# Side-chain swaps in a nanobody against an ACB domain-containing protein

The target is an ACB domain-containing protein from land plants (Embryophyta).

Target sequence: MGLQEDFEDHAEKAKTLPENTSNESKLILYGLYKQATVGDVNTSRPGIFNQRDRAKWDAWKAVEGKSKEEAMSDYITKVKQLQEEAAAAGAS

Starting nanobody, numbered sequentially along the chain: QVQLQESGGGLEQPGGSLRLSCATSGVSFLIHTQGWYRQAPGKQRELVATFDHPILEDYADFVEGRFTISRDNAKNTVYLQMNGLRPEDTAVYYCHAVTSRRGSTEGYDYWGQGTQVTVSS

Structure prediction before any mutation:
Amino acid sequence: MGLQEDFEDHAEKAKTLPENTSNESKLILYGLYKQATVGDVNTSRPGIFNQRDRAKWDAWKAVEGKSKEEAMSDYITKVKQLQEEAAAAGAS
Amino acid sequence: QVQLQESGGGLEQPGGSLRLSCATSGVSFLIHTQGWYRQAPGKQRELVATFDHPILEDYADFVEGRFTISRDNAKNTVYLQMNGLRPEDTAVYYCHAVTSRRGSTEGYDYWGQGTQVTVSS
């Protein structure tokens, strides 16, 4: 199974994470996903009145410089970690 | 080809509730974003709520906690639960998705035909 296919499978698996998965974790996944599919952040930081958009931008900026392949690998790892945490909590 | 079909719109009283559905059909695709936009007469189409890349829930400020986006992955359906409806929520609500075929970097932008929500006092 190639890295691209594995990444795509875990993007689908991420949809089954519990609704109580923290916003911090969802933002980490968002940033890695954007890096894996788009590359480095290519927009200016949103203004202070757009706090939700700023949080998304900051999550993407935090992974700037990772290769597409590194971001995919990190995404897969993070999804697996969250799945293990959910299973350990009995929330499944 | 990806197709989006909205349902669940209608006429409600202020304070009422509606649940919109967006069923997705098509072959072998990866959905990067999917969610809801709305357009009132004479206004520009505006974001309401999305699942963004692909699990981050993102709501427009005007939602103010009244709407909840959710999904049923087995049915390839995304929902918008609309509570506390106000007359200003009157609009056509459109399902929207940004997708790519698996194994491809080529992305596509899809819209449903829309479902009317009318809130009258």

All structures and binding effects described here are computed predictions, not measurements.

## 1. Candidate E57D/Y59D

In the binder's CDR2 loop, Glu57 forms a salt bridge with target Lys26, and Tyr59 makes a backbone hydrogen bond to target Arg52. What happens if both become aspartate?

Prediction: The effect is strongly negative, so the starting design remains the template for further swaps. Asp57 keeps the bridge to Lys26 and Asp59 forms one with Arg52. These contacts do not explain the loss.

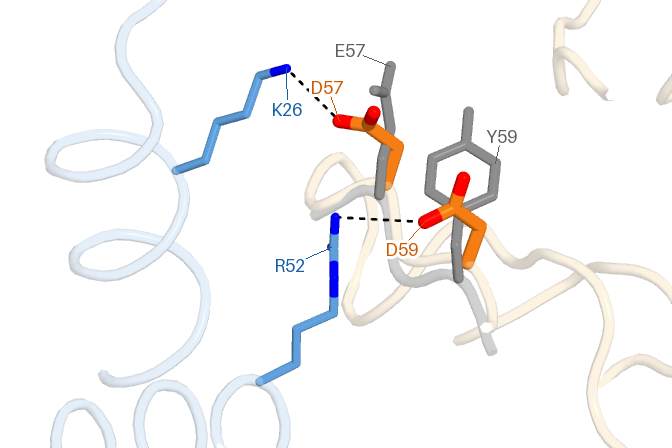
E57D/Y59D near target Lys26 and Arg52, with old side chains in gray, new ones in orange and target residues in blue. Only one of the repeated predictions is pictured each time, with dashes for its possible hydrogen bonds; the description keeps to bonds found in a majority of the models.

## 2. Candidate P54G/S104R

Binder Pro54 rests against target Tyr33, while Ser104 in CDR3 has no lasting contact. How do glycine and arginine fare in their places?

Prediction: The candidate comes out ahead and becomes the template. Gly54 only grazes Tyr33, and Arg104 brushes target Glu8. Glycine may let CDR2 relax, and arginine may suit the acidic surface nearby, but their contributions cannot be separated.

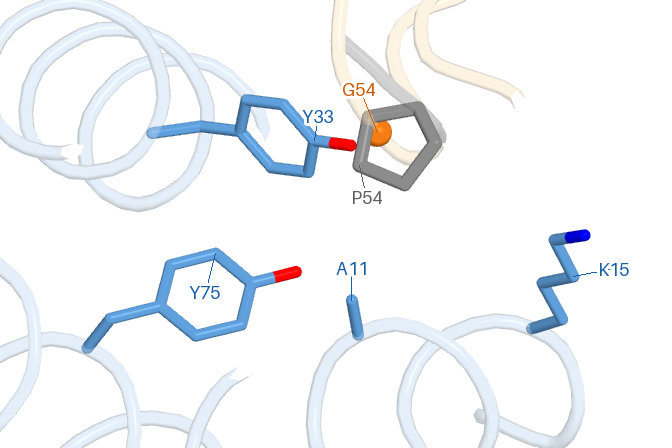
P54G with target Ala11, Lys15, Tyr33 and Tyr75.

## 3. Candidate H53Y/R102Y

Binder His53 nestles against target Tyr30, Tyr33 and Lys34, and Arg102 in CDR3 forms salt bridges with target Glu8 and Asp9. What does tyrosine do at both positions?

Prediction: The swaps are predicted to destabilize the complex severely, and the template stands. No reliable binding arrangement emerges. Tyrosine may be too bulky at 53, and at 102 it removes a charge that complements the target.

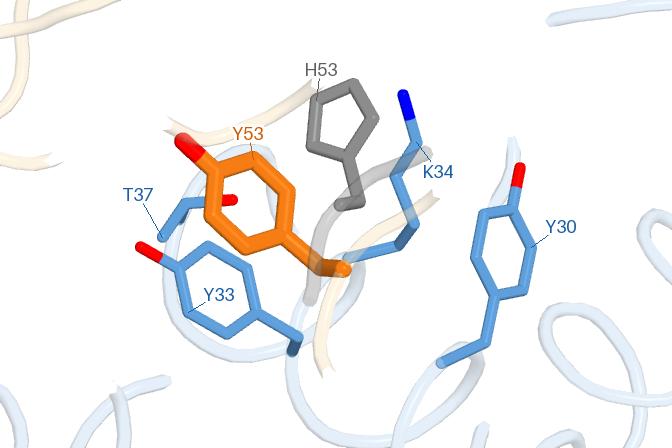
H53Y among target Tyr30, Tyr33, Lys34 and Thr37.

## 4. Candidate H32L/L56Q

His32 in CDR1 leans on target Tyr33 and hydrogen-bonds to it, while binder Leu56 lies against target Lys26, Leu27, Tyr30 and Lys56. What if the first turns nonpolar and the second polar?

Prediction: Affinity is expected to fall sharply, so neither swap is kept. The binder's placement is too uncertain to reveal contacts. Leucine cannot make histidine's side-chain hydrogen bond, and glutamine may be a poor match for the nonpolar surfaces around position 56.

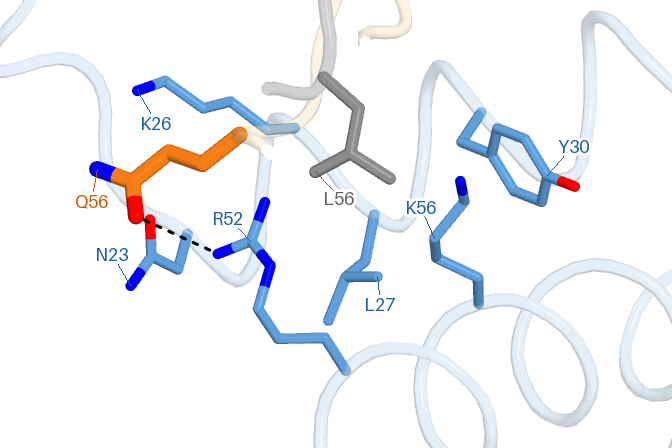
L56Q with nearby target residues, including Lys26, Leu27, Tyr30 and Lys56.

## 5. Candidate G54S/L56N

Binder Gly54 hardly reaches target Tyr33, whereas Leu56 covers the patch around target Leu27 and Tyr30. How does CDR2 respond to two small polar residues?

Prediction: This candidate comes out far behind and is set aside. Ser54 has no stable contact. Asn56 touches target Lys26 and hydrogen-bonds to its backbone but leaves the rest of the patch, and binder Glu57 loses its salt bridge. One hydrogen bond probably cannot repay the lost packing.

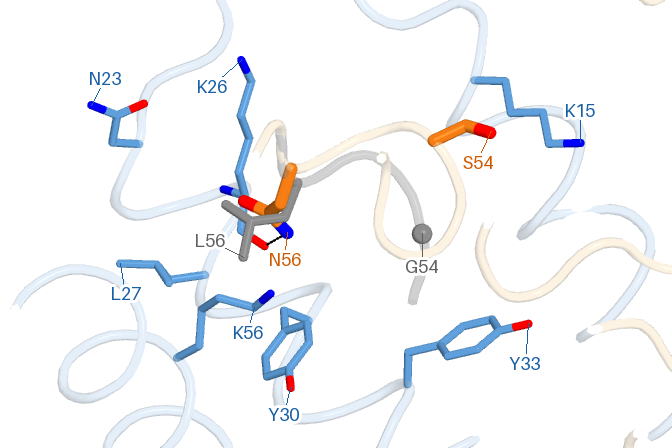
G54S/L56N with target residues including Lys26, Leu27, Tyr30 and Tyr33.

## 6. Candidate I31W/H53A

Ile31 in CDR1 just grazes target Tyr33, and binder His53 contacts target Tyr30, Tyr33 and Lys34. What follows from enlarging one and shrinking the other?

Prediction: The pair is predicted to stabilize the complex and joins the template. Trp31 lies against target Lys15, while Ala53 retains both tyrosines. Binder Phe29 now meets target Glu8, and Leu30 meets target Phe7 and Glu8, although binder Glu57 loses its salt bridge. The broader CDR1 contact plausibly explains the gain, with tryptophan's flat ring suiting lysine's long side chain.

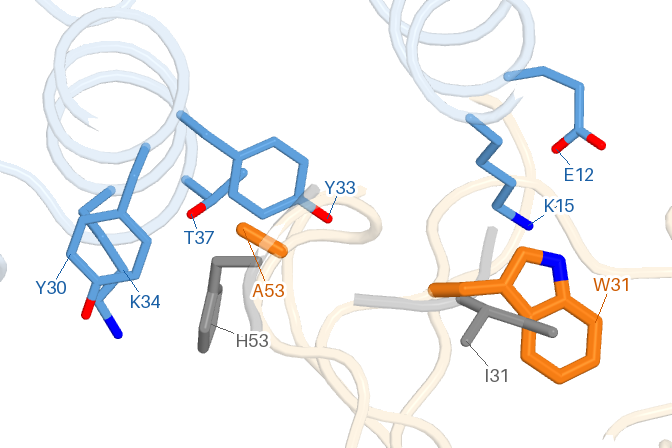
I31W/H53A with target residues including Lys15, Tyr30, Tyr33 and Lys34.

## 7. Candidate L30F/A53G

Binder Leu30 sits against target Phe7 and Glu8, and Ala53 against target Tyr30 and Tyr33. What is the effect of adding a ring at 30 and removing the methyl group at 53?

Prediction: The predicted effect is strongly negative, and the template is unchanged. Phe30 additionally reaches target Ala11 and Tyr33, but Gly53 gives up nearly all contact. Binder Phe29, His32 and Arg71 each lose an interaction, suggesting that the loops shift.

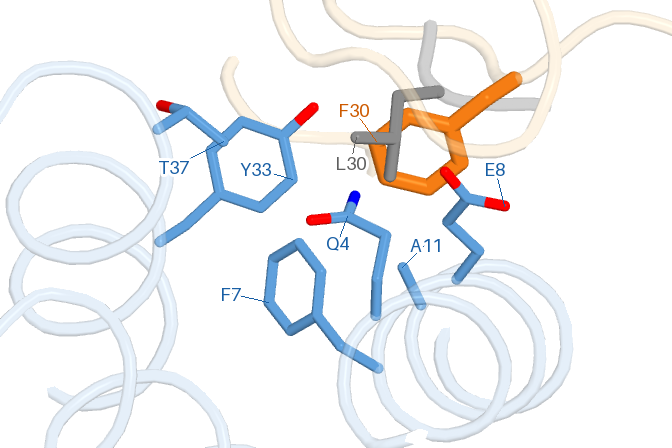
L30F with target residues including Phe7, Glu8, Ala11 and Tyr33.

## 8. Candidate L30R/L56F

Binder Leu30 touches target Phe7 and Glu8, and Leu56 occupies the patch by target Leu27 and Tyr30. How do arginine and phenylalanine compare with these leucines?

Prediction: They are expected to reduce affinity greatly and are dropped. The model yields no dependable bound structure. Arginine could in principle pair with Glu8 but may fit poorly beside Phe7, and the ring at 56 may be too large.

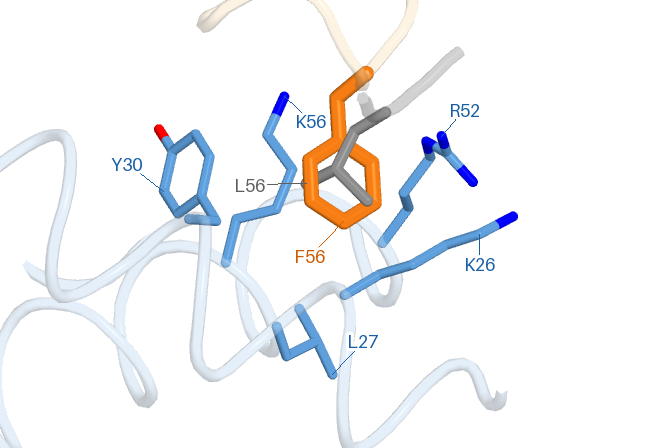
L56F near target Lys26, Leu27, Tyr30, Arg52 and Lys56.

## 9. Candidate L56F/T105I

Binder Leu56 contacts target Lys26, Leu27, Tyr30 and Lys56, and Thr105 in CDR3 touches target Thr37. What if both take larger hydrophobic side chains?

Prediction: The candidate finishes far behind the template, which stays. Phe56 trades target Lys56 for Arg52, and Ile105 adds target Gln4. Meanwhile binder Phe29 loses its packing, and Arg71 and Arg104 lose hydrogen bonds, so the added bulk may unsettle the wider interface.

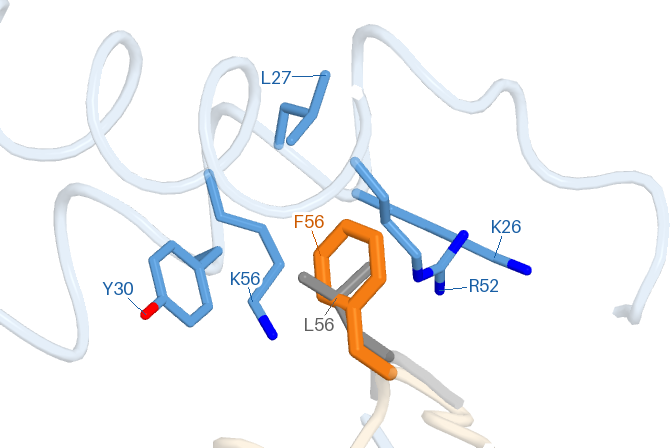
L56F and the surrounding target Lys26, Leu27, Tyr30, Arg52 and Lys56.

## 10. Candidate L30I/L56I

Binder Leu30 leans on target Phe7 and Glu8, and Leu56 on the patch around target Leu27. Does it matter if their side chains branch closer to the backbone?

Prediction: The swaps are predicted to destabilize the complex and are not adopted. Ile30 loses Phe7, and Ile56 keeps only target Lys26 and Tyr30. Binder Phe29, Arg104 and Thr105 also lose contacts. Since leucine and isoleucine are equal in size, shape is the likely cause.

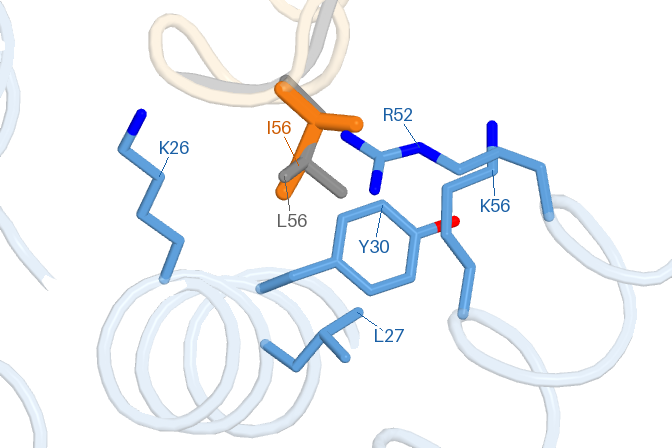
L56I beside target Lys26, Leu27, Tyr30, Arg52 and Lys56.

## 11. Candidate F29T/A53H

Binder Phe29 rests on target Glu8, and Ala53 on target Tyr30 and Tyr33. What happens with threonine at 29 and histidine back at 53?

Prediction: The effect is about neutral, and the template is retained. Thr29 scarcely meets Glu8, His53 regains target Lys34, and binder Arg71 loses its hydrogen bond. Gains and losses may cancel, and alanine does not appear essential at 53.

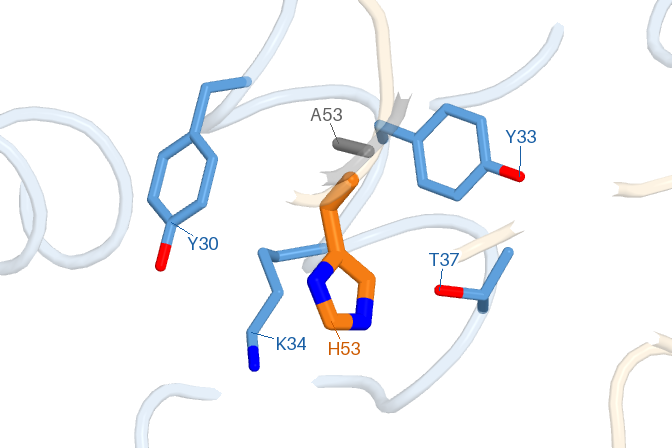
A53H with target Tyr30, Tyr33, Lys34 and Thr37.

## 12. Candidate A53K/T105A

Binder Ala53 abuts target Tyr30 and Tyr33, while Thr105 meets target Thr37. How does a long, charged residue at 53 combine with a shorter one at 105?

Prediction: A large drop in affinity is expected, and both swaps are discarded. The binder cannot be placed with confidence. Lysine may crowd the tyrosines or repel nearby target Lys34, while alanine may fall short of Thr37.

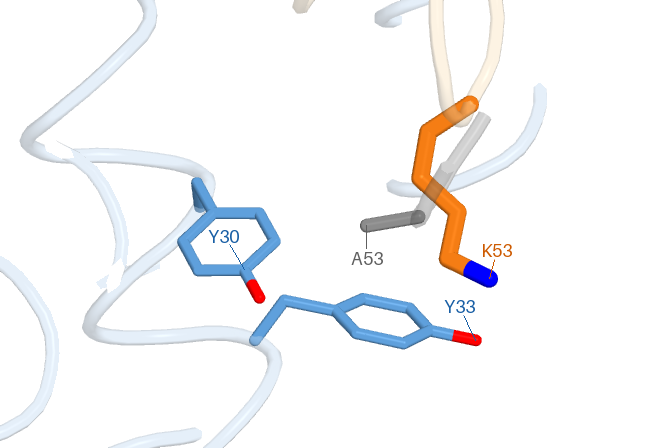
A53K next to target Tyr30 and Tyr33.

## 13. Candidate D58T/R101Y

Binder Asp58 forms salt bridges with target Arg52 and Lys56, and Arg101 in CDR3 skims target Glu8. What comes of removing both charges?

Prediction: The effect is heavily negative, leaving the template as it is. Thr58 offers only a hydrogen bond to Lys56, Tyr101 remains marginal, and binder Leu56 and Glu57 each lose a contact. The missing salt bridges are the likelier cause, though the swaps are not tested separately.

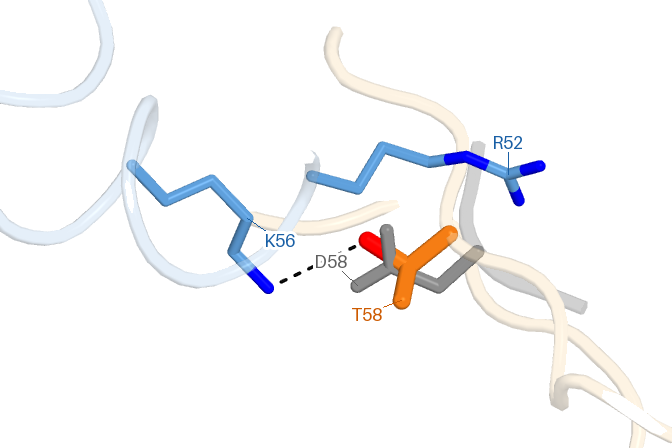
D58T facing target Arg52 and Lys56.

## 14. Candidate W31I/A53S

Binder Trp31 lies along target Lys15, and Ala53 touches target Tyr30 and Tyr33. What if 31 reverts to isoleucine and 53 gains a hydroxyl?

Prediction: The candidate comes out behind and is not carried forward. Ser53 keeps both tyrosines, but Ile31 only brushes the target. Binder Leu30 trades target Phe7 for Glu12, and binder Phe29 and His32 lose contacts. This hints that Trp31 helps seat CDR1, although serine may share responsibility.

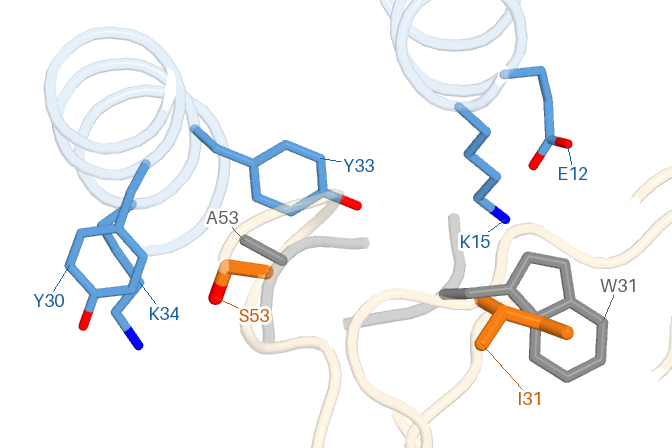
W31I/A53S with target Glu12, Lys15, Tyr30, Tyr33 and Lys34.

## 15. Candidate T33N/L56I

Binder Thr33 in CDR1 has no persistent target contact, and Leu56 touches target Lys26, Leu27, Tyr30 and Lys56. How do asparagine and isoleucine fare together?

Prediction: They are expected to enhance affinity, and both enter the template. Asn33 makes no steady contact, Ile56 keeps all those partners except Leu27, and binder Glu57 loses a backbone hydrogen bond. The contacts do not account for the gain. Because L56I also appears in the unfavorable candidate 10, the accompanying swap seems to matter.

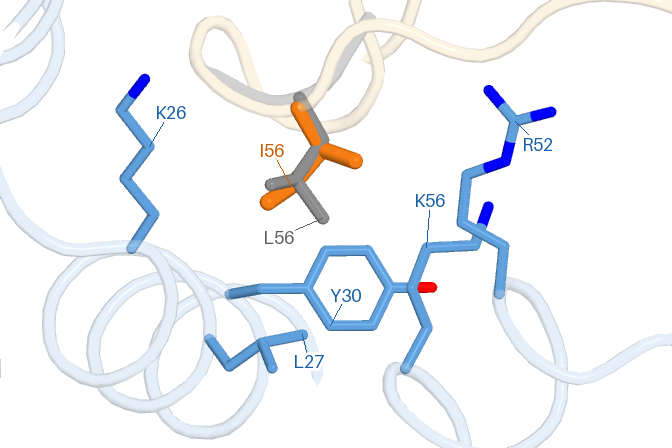
L56I among target Lys26, Leu27, Tyr30, Arg52 and Lys56.

## 16. Candidate L30F/D58N

Binder Leu30 contacts target Phe7 and Glu8. Binder Asp58 pairs with target Lys56 but also lies near the like-charged target Asp53. What do a ring at 30 and a neutral amide at 58 bring?

Prediction: They are predicted to destabilize the complex greatly, so the template holds. Asn58 loses the salt bridge, and Phe30 exchanges Phe7 for target Ala11 and Tyr33. Binder Arg102 gains contacts, but Phe29, Trp31 and His32 lose packing. A disturbed CDR1 and the lost charge probably outweigh any relief from repulsion.

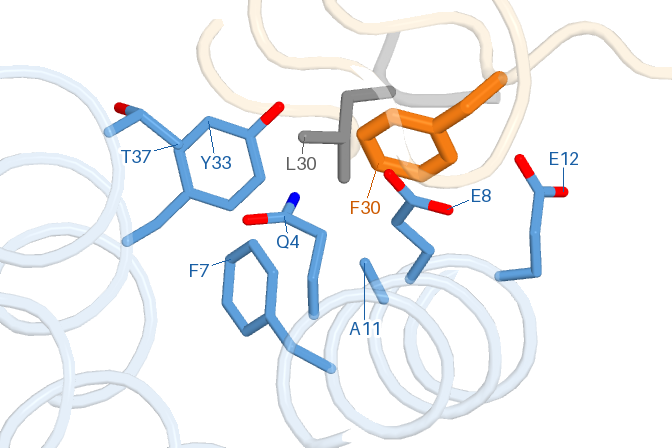
L30F near target residues including Phe7, Glu8, Ala11 and Tyr33.

## Which design leads overall?

Candidate 15, carrying I31W/T33N/H53A/P54G/L56I/S104R, is the best and comes out far ahead of the start in the prediction.

Final sequence: QVQLQESGGGLEQPGGSLRLSCATSGVSFLWHNQGWYRQAPGKQRELVATFDAGIIEDYADFVEGRFTISRDNAKNTVYLQMNGLRPEDTAVYYCHAVTSRRGRTEGYDYWGQGTQVTVSS

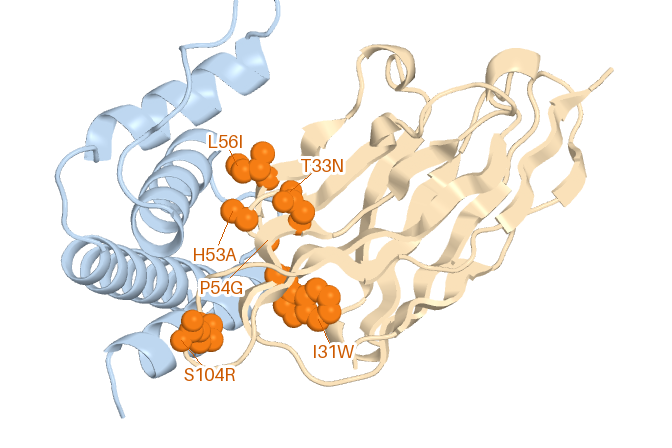
The final complex, with the target in pale blue, the binder in pale orange and side chains that differ from the start as orange spheres.

## What does this target want from a binder?

Since every swap comes paired, preferences at single positions are inferences. In CDR1, the predictions favor broad packing: Phe29 and Leu30 by target Glu8, Leu30 also on target Phe7, Trp31 on target Lys15, and His32 hydrogen-bonded to target Tyr33. Framework Arg71 also holds Lys15.

In CDR2, they favor alanine at 53 against the target's tyrosines, with histidine tolerated, and glycine at 54. Aliphatic residues at 55 and 56 cover the surface around target Lys26, while Asp52 and Asp58 pair with target Lys56. In CDR3, Arg102 complements the target's acidic first helix, positions 103 and 104 add backbone hydrogen bonds, and Thr105 meets target Thr37.

The predictions disfavor candidates with polar or aromatic residues at 56, with tyrosine, lysine or glycine at 53, with Leu30 replaced, or with no charge at 58 or 102. Extra contacts at one position tend not to help when the rest of the interface loses its own.